# Reading a minibinder interface on a DUF4139 protein

The binder covers a surface of strands and loops on a DUF4139 domain-containing protein from a Deltaproteobacteria bacterium. This surface includes a largely nonpolar, proline-rich stretch, a short glycine-serine-threonine loop, and strands that carry charged and polar side chains.

Target sequence: MFGLFRKTPKLEARFEPRVAVGRELAREVQVAGELTLRNAGRDTELTDLELVLVAGSTRRIDLALPDEWRGSVRVPAGGELRQTVDWTVKLAAPMRASSAEIQVNTTEGGKRRPLAMTPPFPLGNE

Starting binder sequence: SAARRRRLRRLHRRIFQVRERLEEESGGEDYYDEDGDGSISVANASPRIRRLLRRLVRLRRRYWRVAQ

Computed backbone of the complex, before any changes:
């Protein structure tokens, strides 16, 4: 079998929130701010990126990928992707969480592979 | 302080490692808080996944306490 060796890029994610709030009665979450993805490794190409908000311990909410991050994105060694984001997502069920993280994944054969995750940041609650 | 920042980086790294393992073990399955009160439902999770989820909760609580 071939192509079995995979190197995980050495990526570091950071999020600087301006707004991070869950609105329980409206069943929505709003997260806005600056998202940075830094390449701490060698020149790399990131493909099929996916962003997920993880609220509290286990609640996963899909986030729209910035257009600039779609398809294939090259990040030279020591370089970074920096994006202003503003997501408002309607939820199927009410959410209570006091903190969140943004997880950056790639998709391979229909399976998510985590590449990076921001440190936890506070999530307000209405 | 430099010591506090170092501790936060270590906790963050451990949290990410647990999430990586959870994704690998669960095949992407979500474990939702059915009650909306922040508790974790473990009824359908394997013993290994339950251990990882409990470890994740503890690490995130510690991260937050240190970040205060």
């Amino acid at each position: 079998m071939f192509g079995l060796f995979r190197k995980t890029p050495k990526l570091e994610a950071r999020f600087e929130p301006r707004v991070a709030v869950g609105r329980e009665l409206a069943r929505e979450v709003q997260v806005a701010g600056e998202l940075t993805l830094r390449n701490a490794g060698r020149d790399t190409e990131l493909t099929d990126l996916e962003l997920v908000l993880v609220a509290g311990s286990t609640r996963r909410i899909d986030l729209a990928l910035p257009d600039e991050w779609r398809g294939s994105v090259r990040v030279p060694a020591g370089g970074e992707l920096r994006q202003t984001v503003d997501w408002t997502v309607k939820l199927a069920a009410p959410m209570r969480a006091s903190s969140a993280e943004i997880q950056v994944n790639t998709t391979e054969g229909g399976k998510r592979r985590p590449l990076a995750m921001t440190p936890p940041f506070p999530l307000g609650n209405e | 302080s430099a010591a506090r920042r170092r501790r936060l980086r270590r906790l963050h790294r451990r949290i990410f490692q647990v999430r990586e393992r959870l994704e690998e073990e669960s095949g992407g399955e979500d474990y939702y808080d059915e009650d909306g009160d922040g508790s974790i439902s473990v009824a359908n999770a394997s013993p290994r996944i339950r251990r990882l989820l409990r470890r994740l909760v503890r690490l995130r609580r510690r991260y937050w306490r240190v970040a205060q």

The 68-residue minibinder meets the target with two helices and the loop between them. On helix 1, H12, I15 and F16 gather around target M117, and R19 pairs with target E101. On helix 2, L56 and R60 lie against the short loop at target S57, while Y63 and W64 cover target P120 to P122. Both chains have an R60, so take care to tell them apart.

All structures and outcomes here are computed predictions, untested by experiment. Each mutant is made from and compared with the parent sequence, meaning the best design up to that point.

## 1. Y31N

Is the Y31N mutant a weaker or stronger partner for the target?

Neither, by prediction, so the parent sequence stays. In the binder's loop, Y31 rests on target T58 and hydrogen-bonds to it through its own backbone. N31 leans on target R59 instead, while binder Y32 takes over at T58 and binder D33 forms a salt bridge with R59. The neighbours may make up for the lost ring.

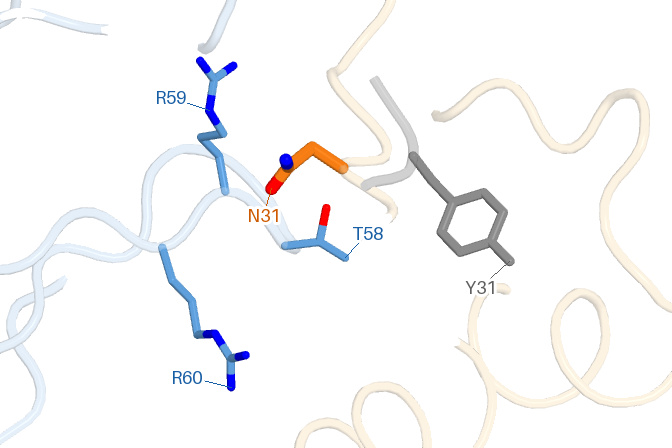
Y31N near target T58, R59 and R60, with the old binder laid onto the new pose, the old side chain gray, the new one orange and target residues blue. Here and below, any dashes link polar atoms that lie close in one sampled model; the text counts only contacts that most of the models share.

## 2. R19K, G28Q and L53M

Are R19K, G28Q and L53M together expected to increase affinity for the target?

No, a large decrease is expected. Binder R19 lies against target V54 and M117, hydrogen-bonds to the S57 backbone and pairs with E101, whereas binder G28 and L53 only graze the target. The mutant cannot be placed reliably. Lysine keeps the charge but lacks arginine's broad hydrogen-bonding group, a plausible cause that this combination does not isolate.

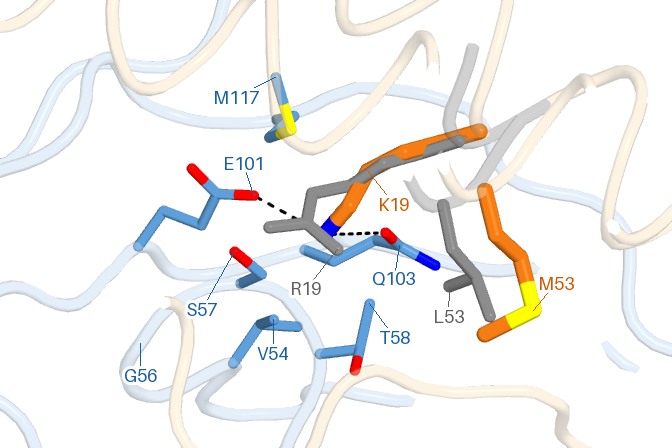
R19K and L53M with target V54, S57, T58, E101 and M117.

## 3. Q17R, E20L and E23Q

What happens to binding in the mutant with Q17R, E20L and E23Q?

It is predicted to go up, and this mutant becomes the parent sequence. On helix 1, position 17 makes no lasting contact in either form, and L20 sits on target P114 as E20 did. Q23 exchanges a salt bridge with target R60 and contact with R112 for a hydrogen bond to target Q103.

The binder also shifts, and its own R60 loses a salt bridge to target E101. Leucine plausibly suits the nonpolar proline ring better than glutamate does, but no single substitution can be credited.

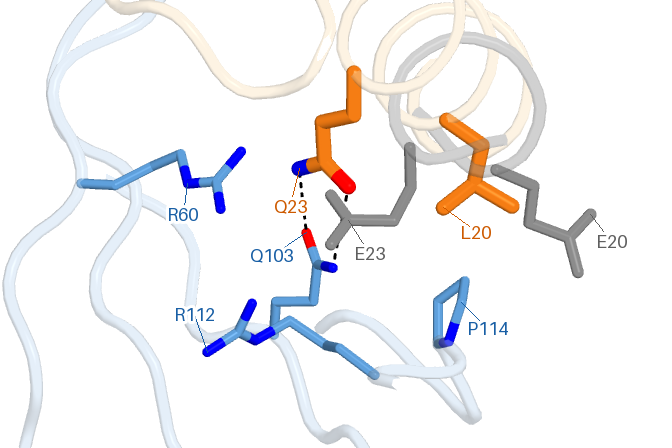
E23Q and E20L with target R60, Q103, R112 and P114.

## 4. D30Q, D37M and V57N

Do D30Q, D37M and V57N leave binding intact?

Yes, predicted binding is essentially untouched, and the parent sequence is kept. In the binder's loop, Q30 hydrogen-bonds to the backbone of target R60, while position 37 still has no steady partner. N57 on helix 2 hydrogen-bonds to target S57. However, the binder shifts and its Y31 lets go of target T58, so gains and losses may cancel.

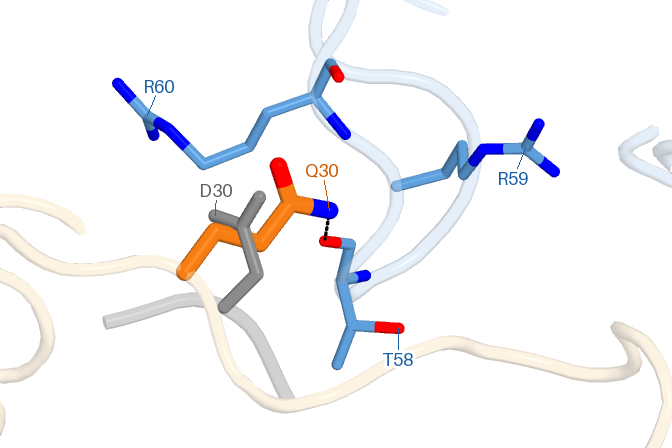
D30Q beside target T58, R59 and R60, with the old binder laid onto the new pose.

## 5. D35K

Is the D35K mutant a stronger binder?

No, it is predicted to be weaker. D35 in the binder's loop has no persistent target contact, and K35 only brushes target R96. Elsewhere, binder R60 loses its hydrogen bond to target S99, and binder Y63 leaves target P119. Turning a negative charge positive near an arginine may introduce repulsion.

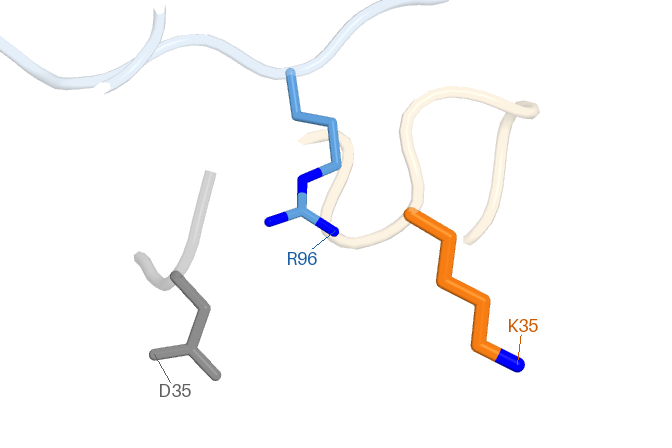
D35K near target R96, with the old binder laid onto the new pose.

## 6. F16L

Is the F16L mutant a weaker or stronger partner for the target?

Much weaker, it appears from the prediction. F16 on helix 1 lies across target A116 and M117, and with leucine there no dependable bound arrangement emerges. Since leucine is also nonpolar, this patch probably needs the size or flat face of the phenyl ring as well.

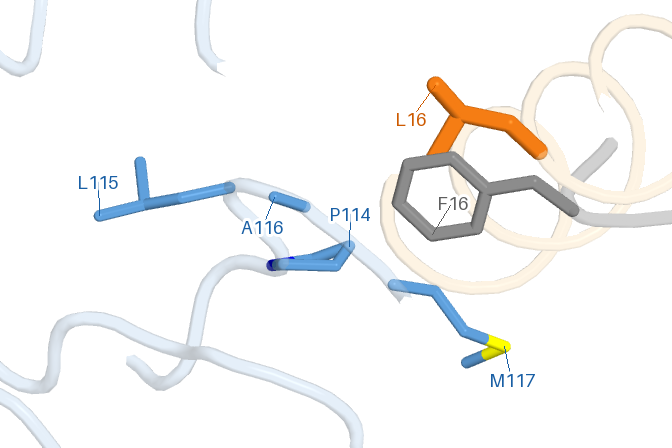
F16L against target P114, L115, A116 and M117.

## 7. H12M, R19L and G36I

Are H12M, R19L and G36I expected to increase the binder's affinity?

No, a decrease is expected. Binder M12 still touches target P119 but loses histidine's hydrogen bond to the M117 backbone. Binder L19 still touches target V54 and M117 but gives up the E101 salt bridge and the bonds to the G56 and S57 backbone.

In the binder's loop, I36 rests on target R96 and S98, replacing a backbone hydrogen bond to R96. Nonpolar contact seems a poor exchange for these polar links, though each substitution's share is unknown.

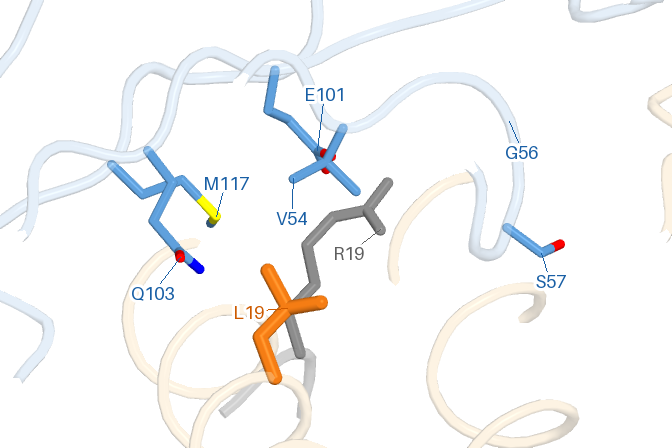
R19L among target V54, G56, S57, E101 and M117.

## 8. L53F

What happens to binding in the L53F mutant?

It is predicted to go down. L53 on helix 2 only skims target S57 and T58, whereas F53 settles against S57, and the backbone of binder G28 gains a hydrogen bond to target R60. These added contacts do not explain the decline. The ring may simply be too bulky here.

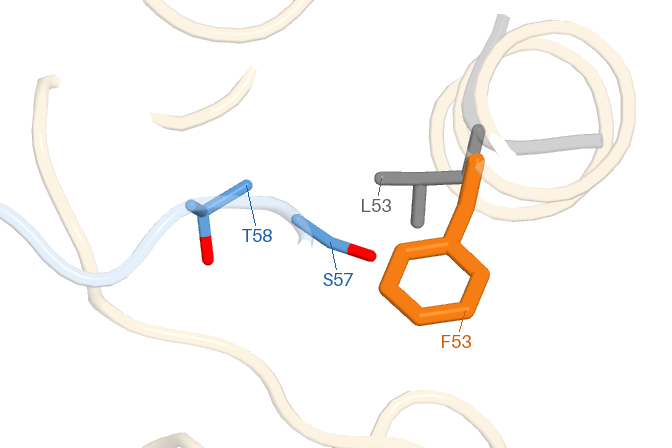
L53F beside target S57 and T58.

## 9. I15V, F16Q and R19Y

Do I15V, F16Q and R19Y leave binding intact?

No, they severely impair predicted binding. In the parent sequence, binder I15 touches target P120, F16 covers target A116 and M117, and R19 pairs with target E101. The mutant's position on the target is uncertain. Losing both the phenyl ring and the positive charge probably undermines helix 1's hold, although the effects cannot be separated.

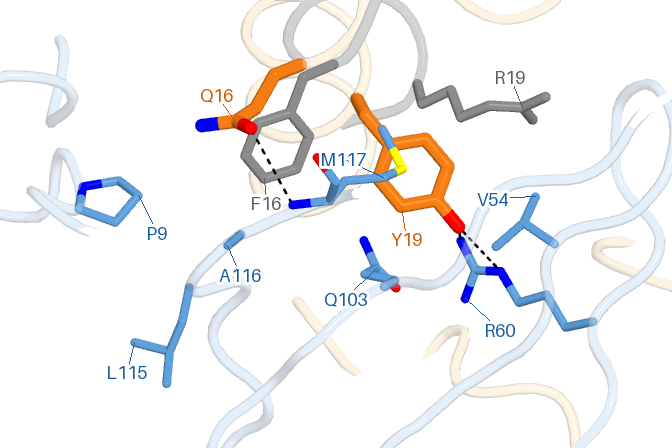
R19Y and F16Q with target V54, Q103, L115, A116 and M117.

## 10. F16M, D30N and R60Q

Is the mutant with F16M, D30N and R60Q a stronger binder?

No, it is computed to be far weaker, and no convincing complex forms. It removes the ring that covers target A116 and M117, along with the binder arginine that hydrogen-bonds to target S99 and the G56 backbone. Binder D30 had only glancing contacts. The F16L result makes position 16 a suspect, but R60Q may contribute too.

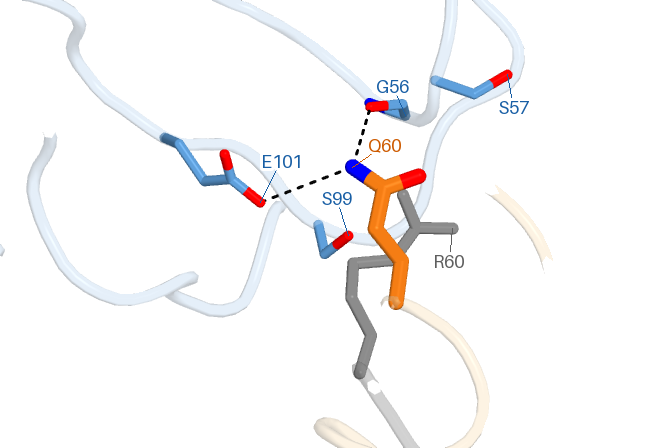
Binder R60Q with target G56, S57, S99 and E101.

## 11. H12D

Is the H12D mutant a weaker or stronger partner for the target?

Far weaker, by prediction. Binder H12 hydrogen-bonds to the backbone of target M117 and rests on T118 and P119, while the mutant has no well-defined placement. Aspartate is shorter, negatively charged and normally unable to donate a hydrogen bond, so it probably fits this stretch of backbone poorly.

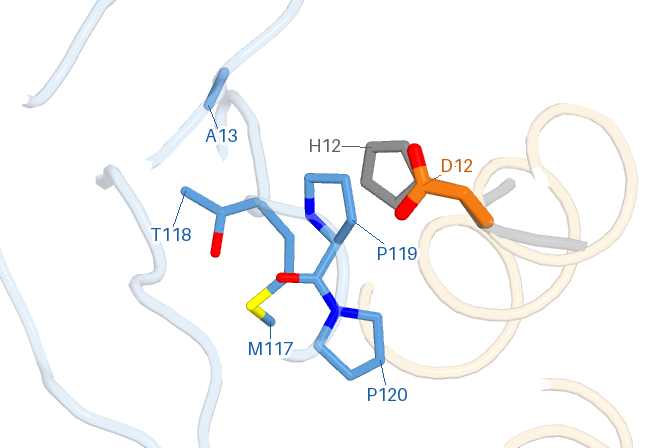
H12D near target M117, T118, P119 and P120.

## 12. L53I

Is L53I expected to increase the affinity of the binder for the target?

Yes, an increase is expected, and I53 joins the parent sequence. Where leucine only skimmed target S57 and T58, isoleucine sits against S57. Phenylalanine reached S57 too and fared worse, so contact alone is not the explanation. Isoleucine branches closer to the backbone and may fill the space without extra bulk.

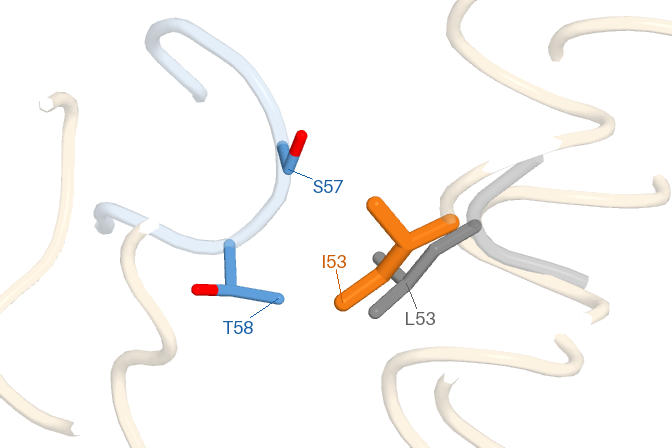
L53I beside target S57 and T58.

## 13. R60D

What happens to binding when the binder carries R60D?

It is predicted to fall steeply. Binder R60 reaches from helix 2 to target G56, hydrogen-bonding to its backbone and to target S99. The mutant cannot be positioned with confidence. Aspartate lacks arginine's reach and hydrogen-bond donors, and it may also be repelled by target E101.

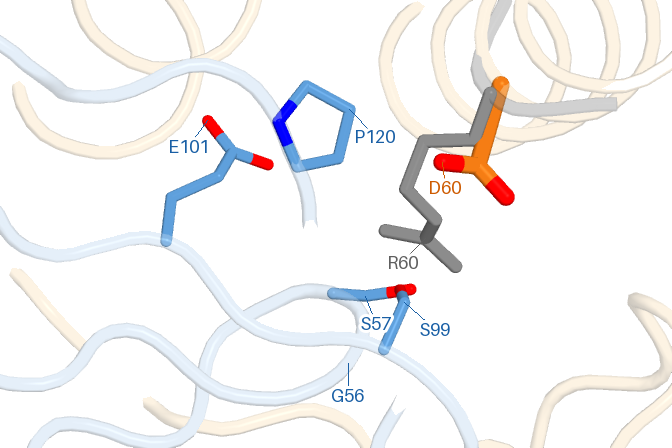
Binder R60D near target G56, S57, S99 and E101, with the mutant laid onto the earlier design's pose.

## 14. L22N, E29D and D37E

Do L22N, E29D and D37E leave binding intact?

No, they impair modelled binding. L22 on helix 1 rests on target T58, which N22 only grazes. In the binder's loop, position 29 stays marginal, while E37 gains contact with target P94 and M95. Losing the leucine's packing may outweigh the new contacts, though this mutant cannot establish that.

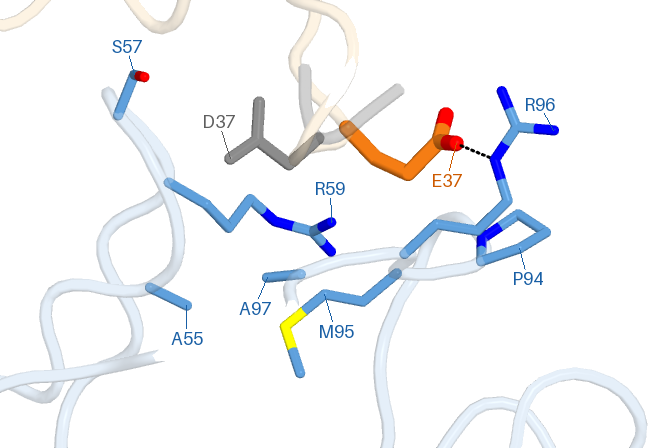
D37E near target P94, M95, R96 and A97.

## 15. L22A

Is the L22A mutant a stronger binder?

No, it is expected to be much weaker. Binder L22 reaches target T58, but alanine keeps no steady contact with the target. Asparagine, in the previous mutant, also drew away from T58. A sizeable nonpolar side chain therefore seems important here, perhaps also for supporting the binder's own fold.

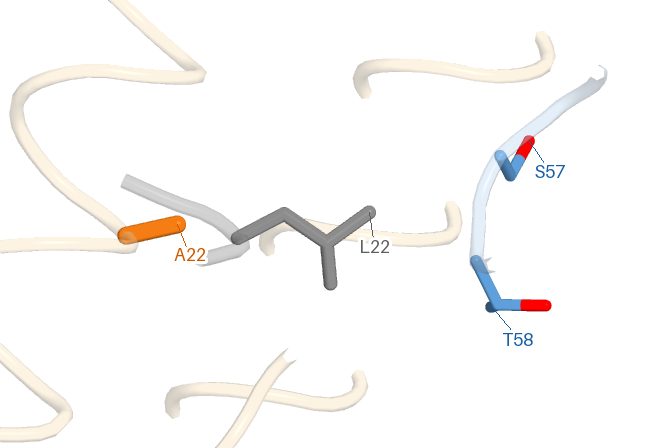
L22A beside target S57 and T58.

## 16. F16Y, E24K and L56R

Is the mutant with F16Y, E24K and L56R a weaker or stronger partner?

Much weaker, the prediction suggests. Binder Y16 stays on target A116 and M117 and adds a hydrogen bond to the A116 backbone, while position 24 remains without a stable contact.

On helix 2, R56 trades leucine's contact with target S57 for bonds to target E101 and the G56 backbone, the very links that binder R19 loses. The arginines may compete, although a cost from the other substitutions cannot be excluded.

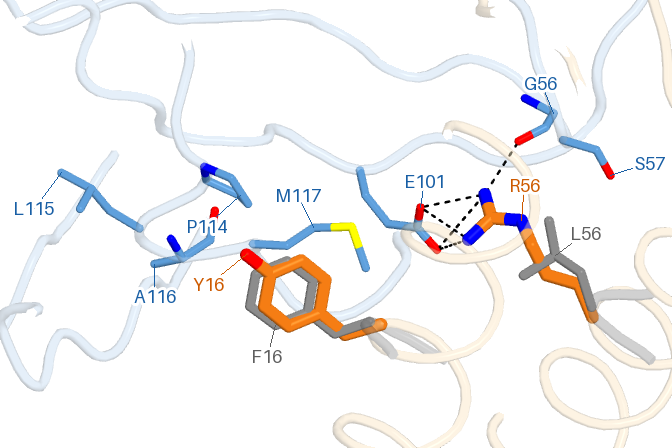
F16Y and L56R with target G56, S57, E101, A116 and M117.

## 17. W64H

Is W64H expected to increase the binder's affinity?

Yes, an increase is expected, and H64 is carried into the parent sequence. W64 on helix 2 lies against target S99, F121 and P122. Histidine keeps F121 and P122, adds P120 and hydrogen-bonds to S99, which binder R60 releases. A smaller, more polar ring seems to suit this junction of serine and nonpolar residues.

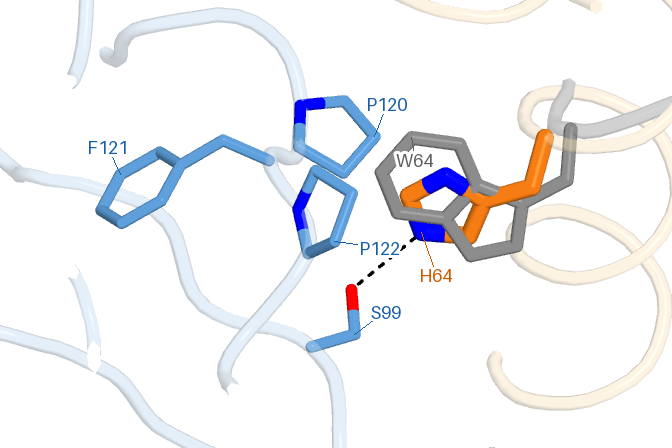
W64H with target S99, P120, F121 and P122.

## 18. I15F, L20M and Y31H

What happens to binding in the mutant with I15F, L20M and Y31H?

It is predicted to drop sharply. Binder F15 keeps target P120 and also reaches E101 and M117, while binder M20 stays on target P114. Binder H31 still touches target T58 but loses the backbone hydrogen bond. These contacts do not readily explain so large a drop, though F15 may crowd the site that binder R19 uses.

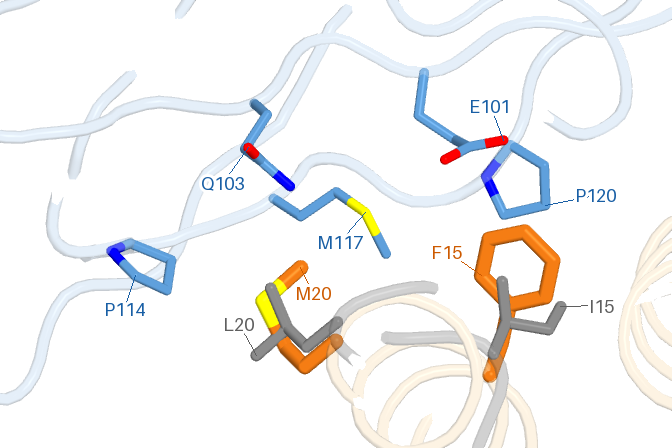
I15F and L20M with target E101, P114, M117 and P120.

## The resulting design

The best design is mutant 17, which carries Q17R, E20L, E23Q, L53I and W64H. It is predicted to bind far better than the starting design, and its interface is modelled with confidence.

Final binder sequence: SAARRRRLRRLHRRIFRVRLRLQEESGGEDYYDEDGDGSISVANASPRIRRLIRRLVRLRRRYHRVAQ

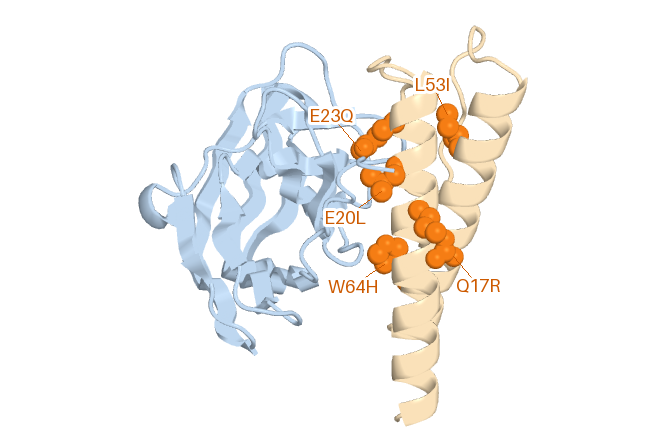
The whole final complex, with the target pale blue, the binder pale orange and side chains that differ from the start as orange spheres.

## What this target wants from a binder

On helix 1, the predictions favor histidine at 12 to bond with the target M117 backbone, phenylalanine at 16 to cover target A116 and M117, and leucine at 22 against target T58. Arginine at 19 links target E101 to the G56 and S57 backbone and appears worth keeping, though it was only replaced alongside other residues. Binder L20 on target P114 and binder Q23 at target Q103 are favored as a group with R17.

On helix 2, they favor isoleucine at 53 against target S57, arginine at 60 reaching the target G56 backbone, and histidine at 64 between target S99 and the proline-rich loop. Parts of the binder's loop seem more tolerant of change.

The predictions argue against aspartate at binder positions 12 and 60, smaller side chains at 16 and 22, phenylalanine at 53 and lysine at 35. More tentatively, they discourage an arginine at 56 that could displace R19. Added contacts alone do not reliably improve predicted binding, so the better prospects are side chains that match the local shape and polarity while leaving the central contacts in place.